# Mutating a nanobody against an Lrp/AsnC family regulator

The target was an Lrp/AsnC family transcriptional regulator from the TACK group: MKAIMLIIVEPNMMDEVCKKLIKIPEIKKVYEITGEFDIFIELEFDSIDTFRNILRDQVMKIEGVRMTQSSVVMSEWK

The starting binder was a nanobody: EVQLVESGGGLVQPGGSLRLSCAASGFTSSNYFIGWFRQAPGQEREFVAWILWRSDFSYYSDSAKGRFTISRDNAKNTVYLQMNSLKPEDTGVYFCAKLGPFSGFDPEAESWGQGTQVTVSS

Predicted complex (target, then binder):
Amino acid sequence: MKAIMLIIVEPNMMDEVCKKLIKIPEIKKVYEITGEFDIFIELEFDSIDTFRNILRDQVMKIEGVRMTQSSVVMSEWK
Amino acid sequence: EVQLVESGGGLVQPGGSLRLSCAASGFTSSNYFIGWFRQAPGQEREFVAWILWRSDFSYYSDSAKGRFTISRDNAKNTVYLQMNSLKPEDTGVYFCAKLGPFSGFDPEAESWGQGTQVTVSS
């Protein structure tokens, strides 16, 4: 299963947040992006429960994370 | 420390309007979310709207959409809630809050103001 997640962080904590995100095995890509959100990540996981635990217990616990918005991928189109 | 002081509450008739203010102090140049919540007697506080302190990025509850507008004036360190087409069910104490880290559209408050009473009476 796959999900995408957009993250807003404290402006001075981008590098620290990214360094912690890349250590999470289910997070496959971490991008710094422009616009209202600061970080875009791609995740792969075995169950929705695993995804919820990563979000609640890992991502949201990273100091500097202010807000997340995620969607589970229904299908991929080339 | 962030401090939040609400004002602008009062008594209005159904269909009327009010503009609430949240004066914030102790803010730095951080990306904070400021939200409005409300509490009717005997009920839990419910989310109304939030705004990102540094932009117009905002979100509204279903009950607020189309009637309420959240805005900010960073020069005055103030967030506003413009409430139009008020209904008796909008009655309650309105709280300004600094949001903690939150996911999706399910905001959680980290700290609260003292609240301002809004009464919509027919």

The site combined target strand residues, including Ile8 and the stretch from Arg66 to Gln69, with the loop residues Glu10, Pro11, Glu36 and Phe37. Numbering runs sequentially along each chain and follows no antibody scheme.

All structures and effects came from computational predictions, and none was measured. Each step mutated the incumbent, meaning the best binder so far, and was judged against it.

Step 1. With Asn31Arg and Ile34Leu, the nanobody ended up binding far worse in the prediction. In its first binding loop, CDR1, Asn31 had hydrogen-bonded to target Val9 and Glu10 and rested against Pro11, while binder Ile34 had no consistent contact. The variant could not be placed reliably, so the cause remained unclear.

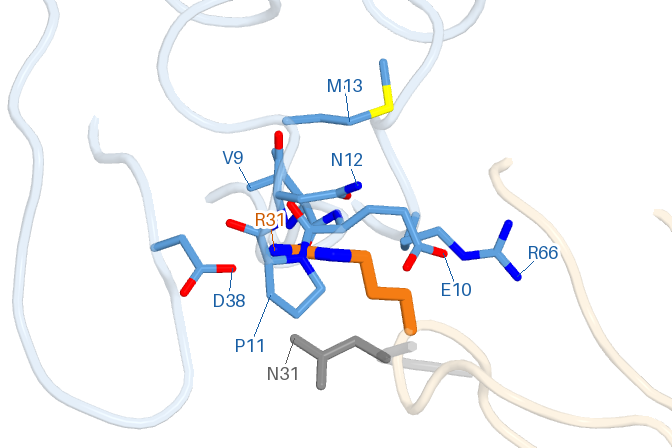
Asn31Arg overlaid on the incumbent's pose near target Val9, Glu10 and Pro11, with the old side chain gray, the new one orange and target residues blue. Here and below, any dashes link polar atoms that lie close in one sampled model; the description keeps to bonds found in a majority of the models.

Step 2. Phe33Leu with Leu52Phe was a probable impairment, and a large one. Binder Phe33 had lain against the target's hydrophobic Ile8 and Met67, while Leu52 in CDR2 only grazed target Ile8 and Glu36. Leucine may have covered that patch less well than a ring, though the added bulk at 52 could also have mattered.

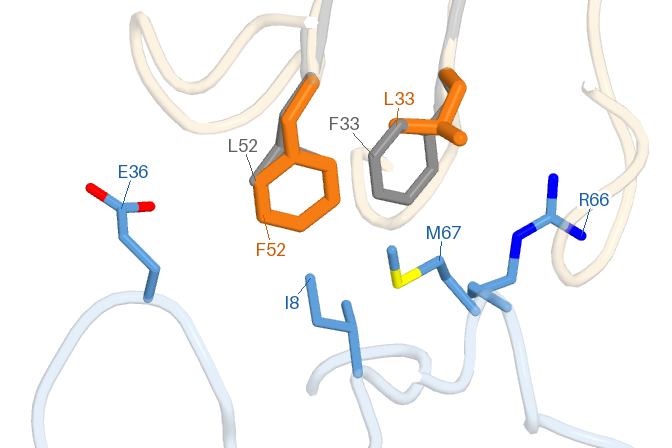
Phe33Leu and Leu52Phe overlaid on the incumbent's pose near target Ile8, Glu36 and Met67.

Step 3. Ser30Phe with Asn31His seemed to hurt predicted binding badly. Binder Ser30 had brushed target Glu10, next to the hydrogen bonds made by binder Asn31. Two rings may have been awkward beside this target loop, but no dependable pose emerged to show it.

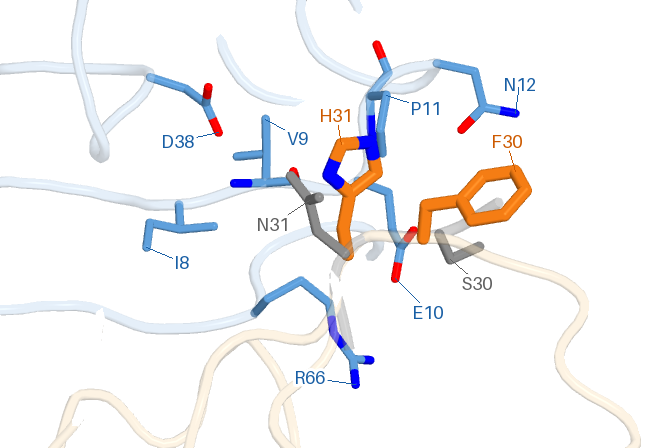
Ser30Phe and Asn31His overlaid on the incumbent's pose near target Glu10 and Pro11.

Step 4. For Ser55Gly with Phe57Ala, predicted binding was far lower. In CDR2, Ser55 had hydrogen-bonded to target Glu36, and Phe57 had covered target Ile8, Glu36 and Phe37. Removing both the hydroxyl and the ring probably left this loop little to grip with.

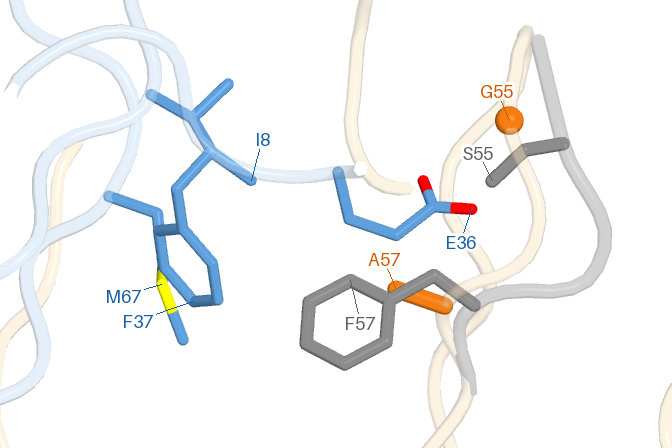
Ser55Gly and Phe57Ala overlaid on the incumbent's pose near target Ile8, Glu36 and Phe37.

Step 5. The takeaway for Phe102Tyr with Phe105Ser was that modelled binding deteriorated sharply. In CDR3, Phe102 had formed backbone-to-backbone hydrogen bonds with target Arg66 and Thr68 and leaned on Met67, while binder Phe105 lay against target Gln69. Tyrosine's extra hydroxyl may have disturbed that pairing, although neither mutation was tested alone.

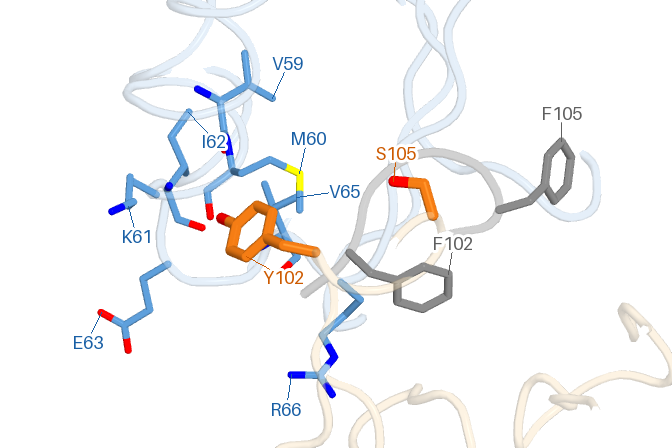
Phe102Tyr and Phe105Ser overlaid on the incumbent's pose, with target Met60, Val65 and Arg66.

Step 6. The variant with Asn31Trp and Pro101Glu showed a large loss in computed affinity. Binder Pro101 had only skimmed target Met60, Val65 and Arg66, but its rigidity may have shaped CDR3. Replacing the hydrogen-bonding amide of binder Asn31 with a bulky ring was another possible cause.

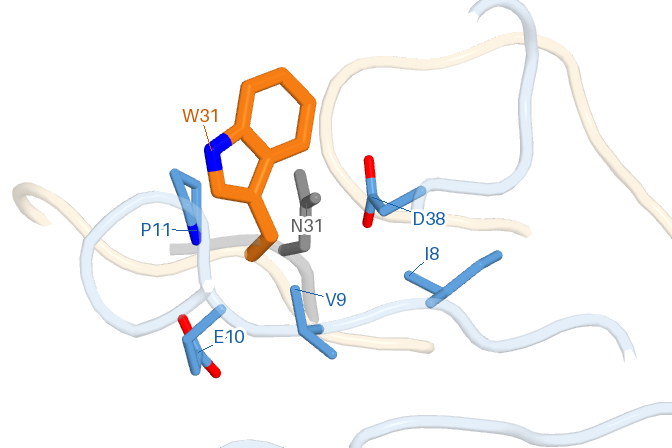
Asn31Trp overlaid on the incumbent's pose near target Val9, Glu10 and Pro11.

Step 7. As for Trp50Val with Phe105Asn, predicted binding ended up far worse. Binder Trp50 had pressed against target Met67, and binder Phe105 against target Gln69. The much smaller valine plausibly fell short of the methionine, though the variant's placement was too uncertain to tell.

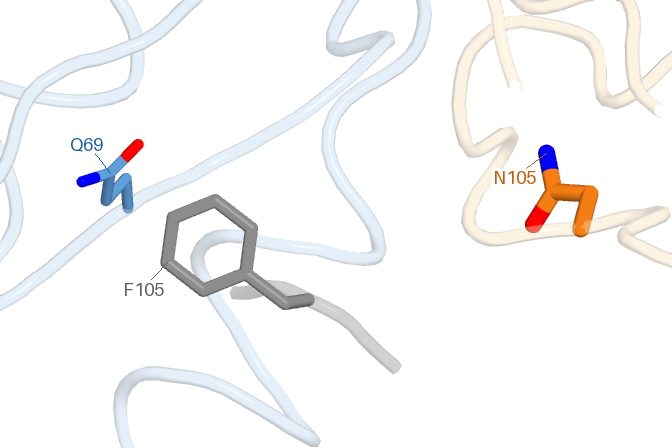
Phe105Asn overlaid on the incumbent's pose beside target Gln69.

Step 8. Arg54Lys with Ser103His was a probable improvement and became the incumbent. Binder Ser103 had touched target Met60; histidine instead fitted against target Leu55, Gln69 and Ser70 and hydrogen-bonded to Thr68 and Ser70. The backbone of binder Gly104 gained a hydrogen bond to target Gln69, and a like-charge approach between binder Lys98 and target Arg66 disappeared. Position 54 had no stable contact before or after, so histidine, which can both pack and hydrogen-bond, was the likelier but unproven contributor.

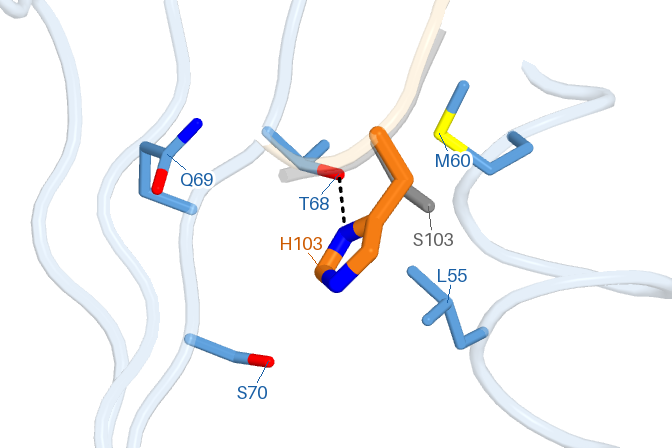
Ser103His with target Leu55, Met60, Thr68, Gln69 and Ser70.

Step 9. His103Phe with Phe105Val appeared to damage modelled binding severely. Phenylalanine kept a ring at 103 but lacked the nitrogens for hydrogen bonding to target Thr68 and Ser70, which may explain the loss. Valine also offered target Gln69 less surface.

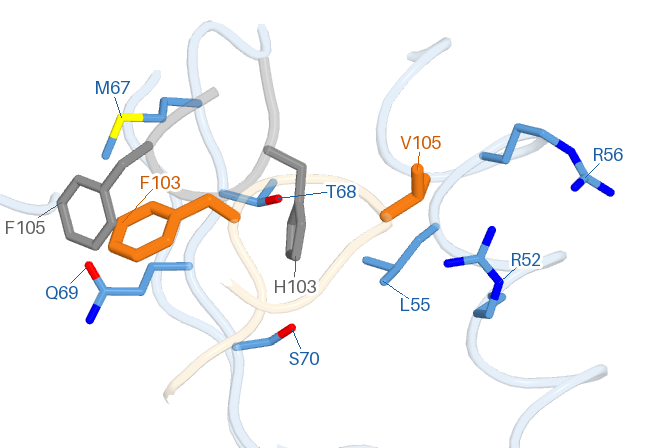
His103Phe and Phe105Val with target Leu55, Thr68, Gln69 and Ser70.

Step 10. For Phe33Leu with His103Ser, expected binding was much lower. The pair removed a ring from target Met67 and gave up histidine's contacts around target Thr68. Serine had supported a defined pose in the starting binder and this variant had none, which cast suspicion on Phe33Leu, shared with step 2.

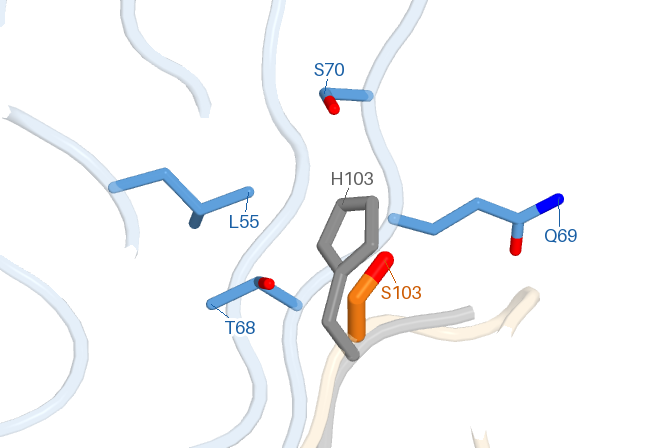
His103Ser with target Leu55, Thr68, Gln69 and Ser70.

Step 11. The upshot of Leu52Met with Phe102Gln was a steep decline in predicted binding. Binder Leu52 had made only glancing contact, whereas Phe102 had sat on target Met67. A polar amide was probably a poor substitute against that nonpolar side chain.

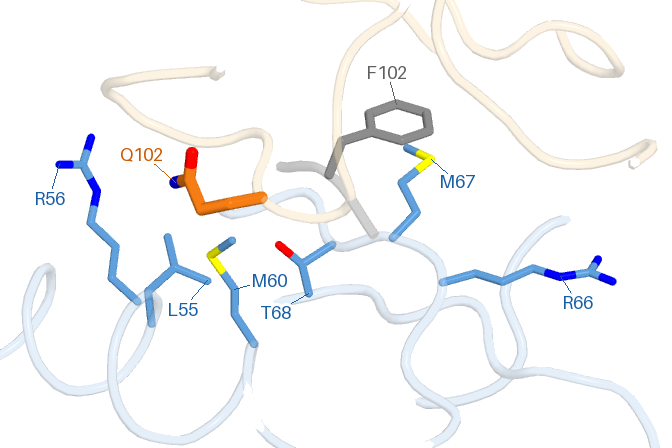
Phe102Gln with target Arg66, Met67 and Thr68.

Step 12. The variant carrying Ser55Asn and Phe57Gln suffered a large loss in predicted affinity. Both new side chains could in principle hydrogen-bond to target Glu36, but neither offered an aromatic face to target Ile8 and Phe37. As in step 4, lost packing was a plausible reason.

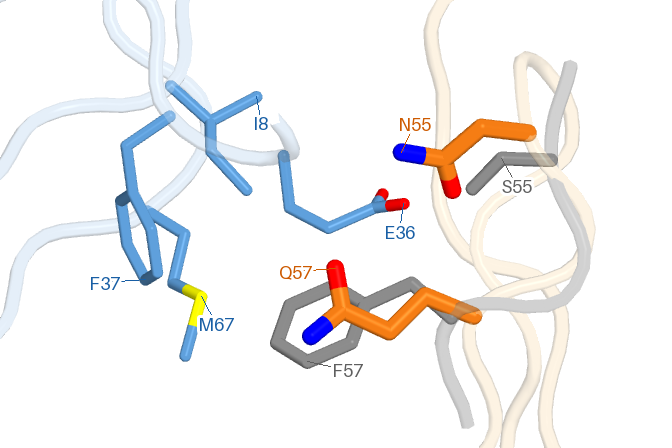
Ser55Asn and Phe57Gln overlaid on the incumbent's pose near target Ile8, Glu36 and Phe37.

Step 13. With Phe33Arg and Leu52Gln, the nanobody ended up binding far worse in the model. A charge replaced the ring on target Met67, and an amide replaced the leucine near target Ile8. Burying such groups against a hydrophobic patch was presumably costly.

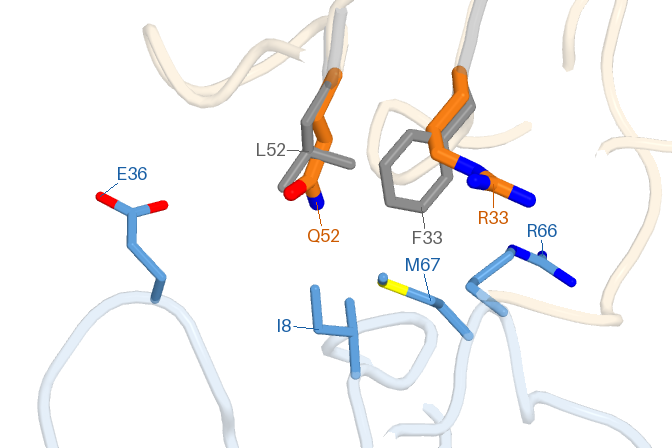
Phe33Arg and Leu52Gln overlaid on the incumbent's pose near target Ile8, Glu36 and Met67.

Step 14. Asn31Thr with Phe102Thr was a probable major impairment. Binder Asn31 had contacted target Glu10 and Pro11, and binder Phe102 had lain along target Arg66 to Thr68. Threonine could still offer backbone hydrogen bonds, so the result hinted that the side chain at 102 mattered too.

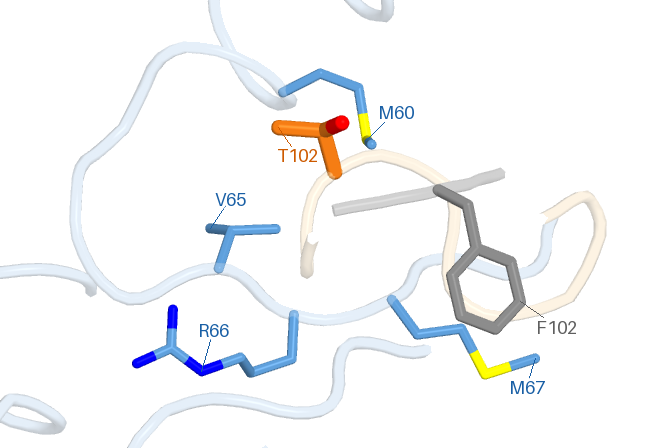
Phe102Thr overlaid on the incumbent's pose near target Arg66 and Met67.

Step 15. Ser30Lys with Ser55His seemed to hurt predicted binding, though less drastically than earlier losses. In the incumbent, Ser30 hydrogen-bonded to target Glu10 through both backbone and side chain; lysine made no lasting contact despite its complementary charge. Histidine at 55 merely brushed target Glu36, losing serine's hydrogen bond. Short hydroxyl side chains apparently suited these spots better.

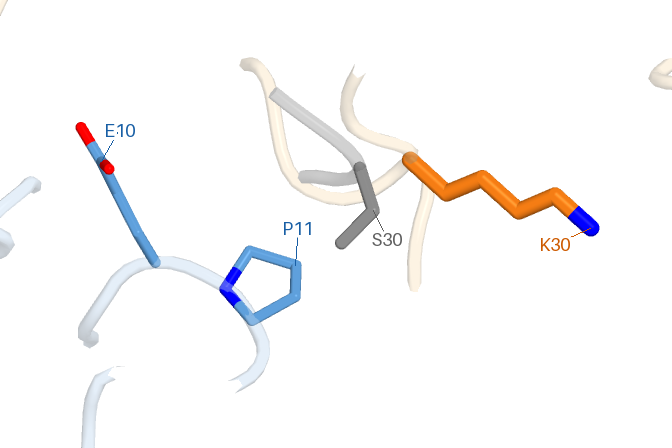
Ser30Lys with target Glu10 and Pro11.

Step 16. For Asn31Arg with Phe105Asn, predicted binding was higher, and both were carried forward. Binder Arg31 lost the backbone hydrogen bond to target Glu10 but stayed against Pro11, hydrogen-bonded to the Glu36 backbone and formed a salt bridge with Asp38. Reaching this acidic patch plausibly outweighed the lighter contact of binder Asn105 with target Gln69. Both mutations had appeared in losing pairs on the starting binder, in steps 1 and 7, so a poor pair need not condemn each member.

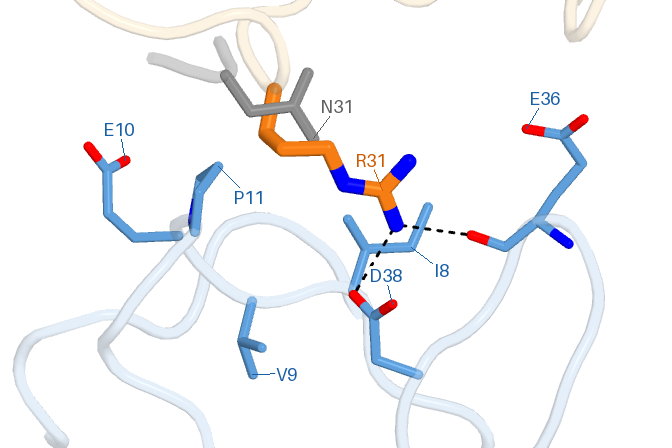
Asn31Arg with target Pro11, Glu36 and Asp38.

Step 17. The takeaway for Phe33Trp with His103Ser was that computed binding deteriorated greatly. Serine again removed the ring that had engaged target Leu55 and Thr68 to Ser70. Tryptophan may also have been too large beside target Met67, but the two effects could not be separated.

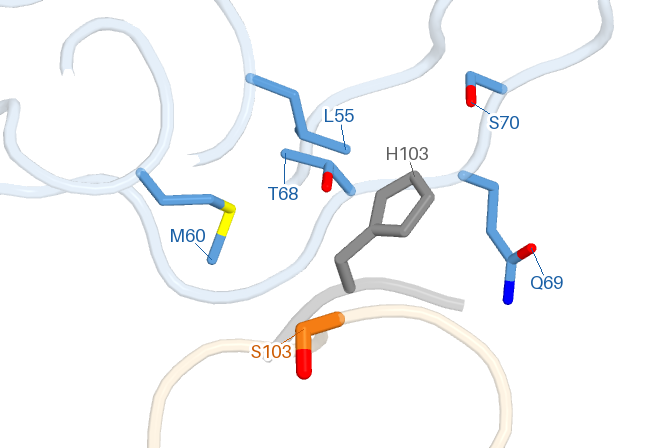
His103Ser overlaid on the incumbent's pose near target Leu55, Thr68 and Ser70.

Step 18. The variant with Arg31Lys and Phe102Tyr showed a large drop in modelled affinity. Lysine kept the charge but lacked arginine's branched head, which may have been needed to engage target Glu36 and Asp38 together. Tyrosine in place of the ring on target Met67 was also suspect, given step 5.

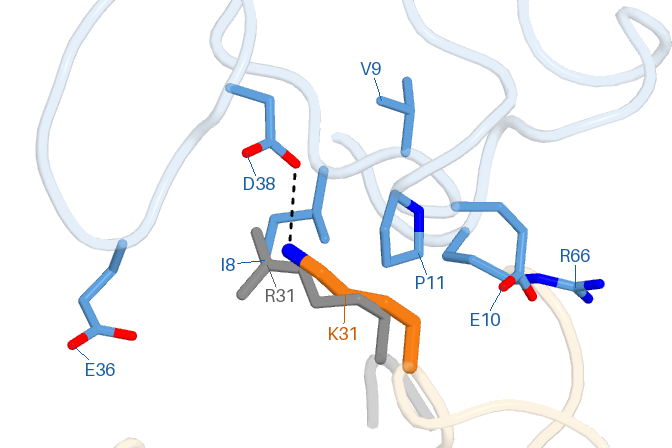
Arg31Lys with target Pro11, Glu36 and Asp38.

Step 19. As for Tyr32Glu with Trp53Gly, predicted binding ended up better, and the variant became the incumbent. Binder Tyr32 had only grazed target Glu10 and Arg66; glutamate formed a salt bridge with Arg66, at the price of approaching the negative Glu10. Binder Ser29 also gained a hydrogen bond to target Glu10. These gains presumably outweighed the repulsion. Position 53 had no persistent contact either way, though glycine could have acted through loop shape.

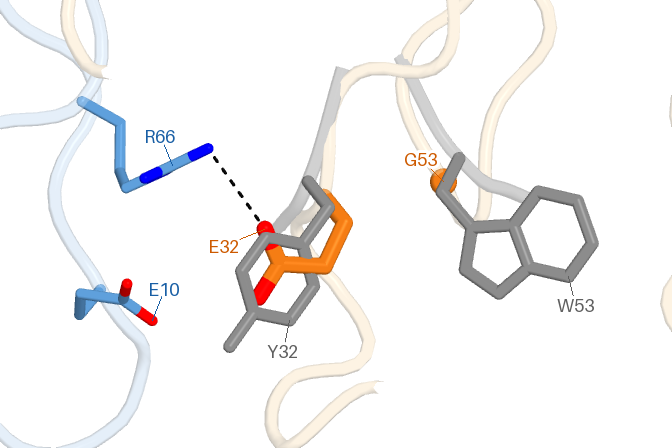
Tyr32Glu and Trp53Gly with target Glu10 and Arg66.

The best design carried Asn31Arg, Tyr32Glu, Trp53Gly, Arg54Lys, Ser103His and Phe105Asn. It was predicted to bind far better than the start, with moderate confidence in its interface.

Its sequence was: EVQLVESGGGLVQPGGSLRLSCAASGFTSSREFIGWFRQAPGQEREFVAWILGKSDFSYYSDSAKGRFTISRDNAKNTVYLQMNSLKPEDTGVYFCAKLGPFHGNDPEAESWGQGTQVTVSS

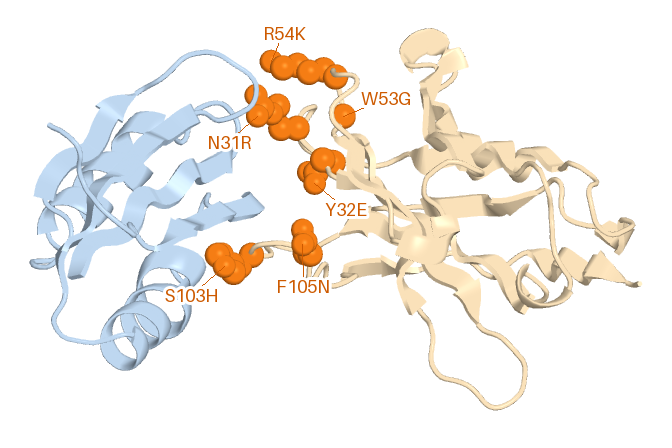
The final complex, with the target pale blue, the binder pale orange and side chains that differ from the start as orange spheres.

Overall, the predictions favored an aromatic core, with binder Phe33, Trp50, Phe57 and Phe102 covering target Ile8, Phe37 and Met67, and the CDR3 backbone at 102 and 104 paired with the target strand. Around that core they favored well-matched polar side chains: histidine at 103 by target Thr68 to Ser70, arginine at 31 for target Asp38, glutamate at 32 for target Arg66, and serines at 29, 30 and 55 near target Glu10 and Glu36. They disfavored replacing the core rings, even with other aromatics, giving up His103, or enlarging the serines at 30 and 55. Because mutations always came in pairs, each single-position preference remained an inference.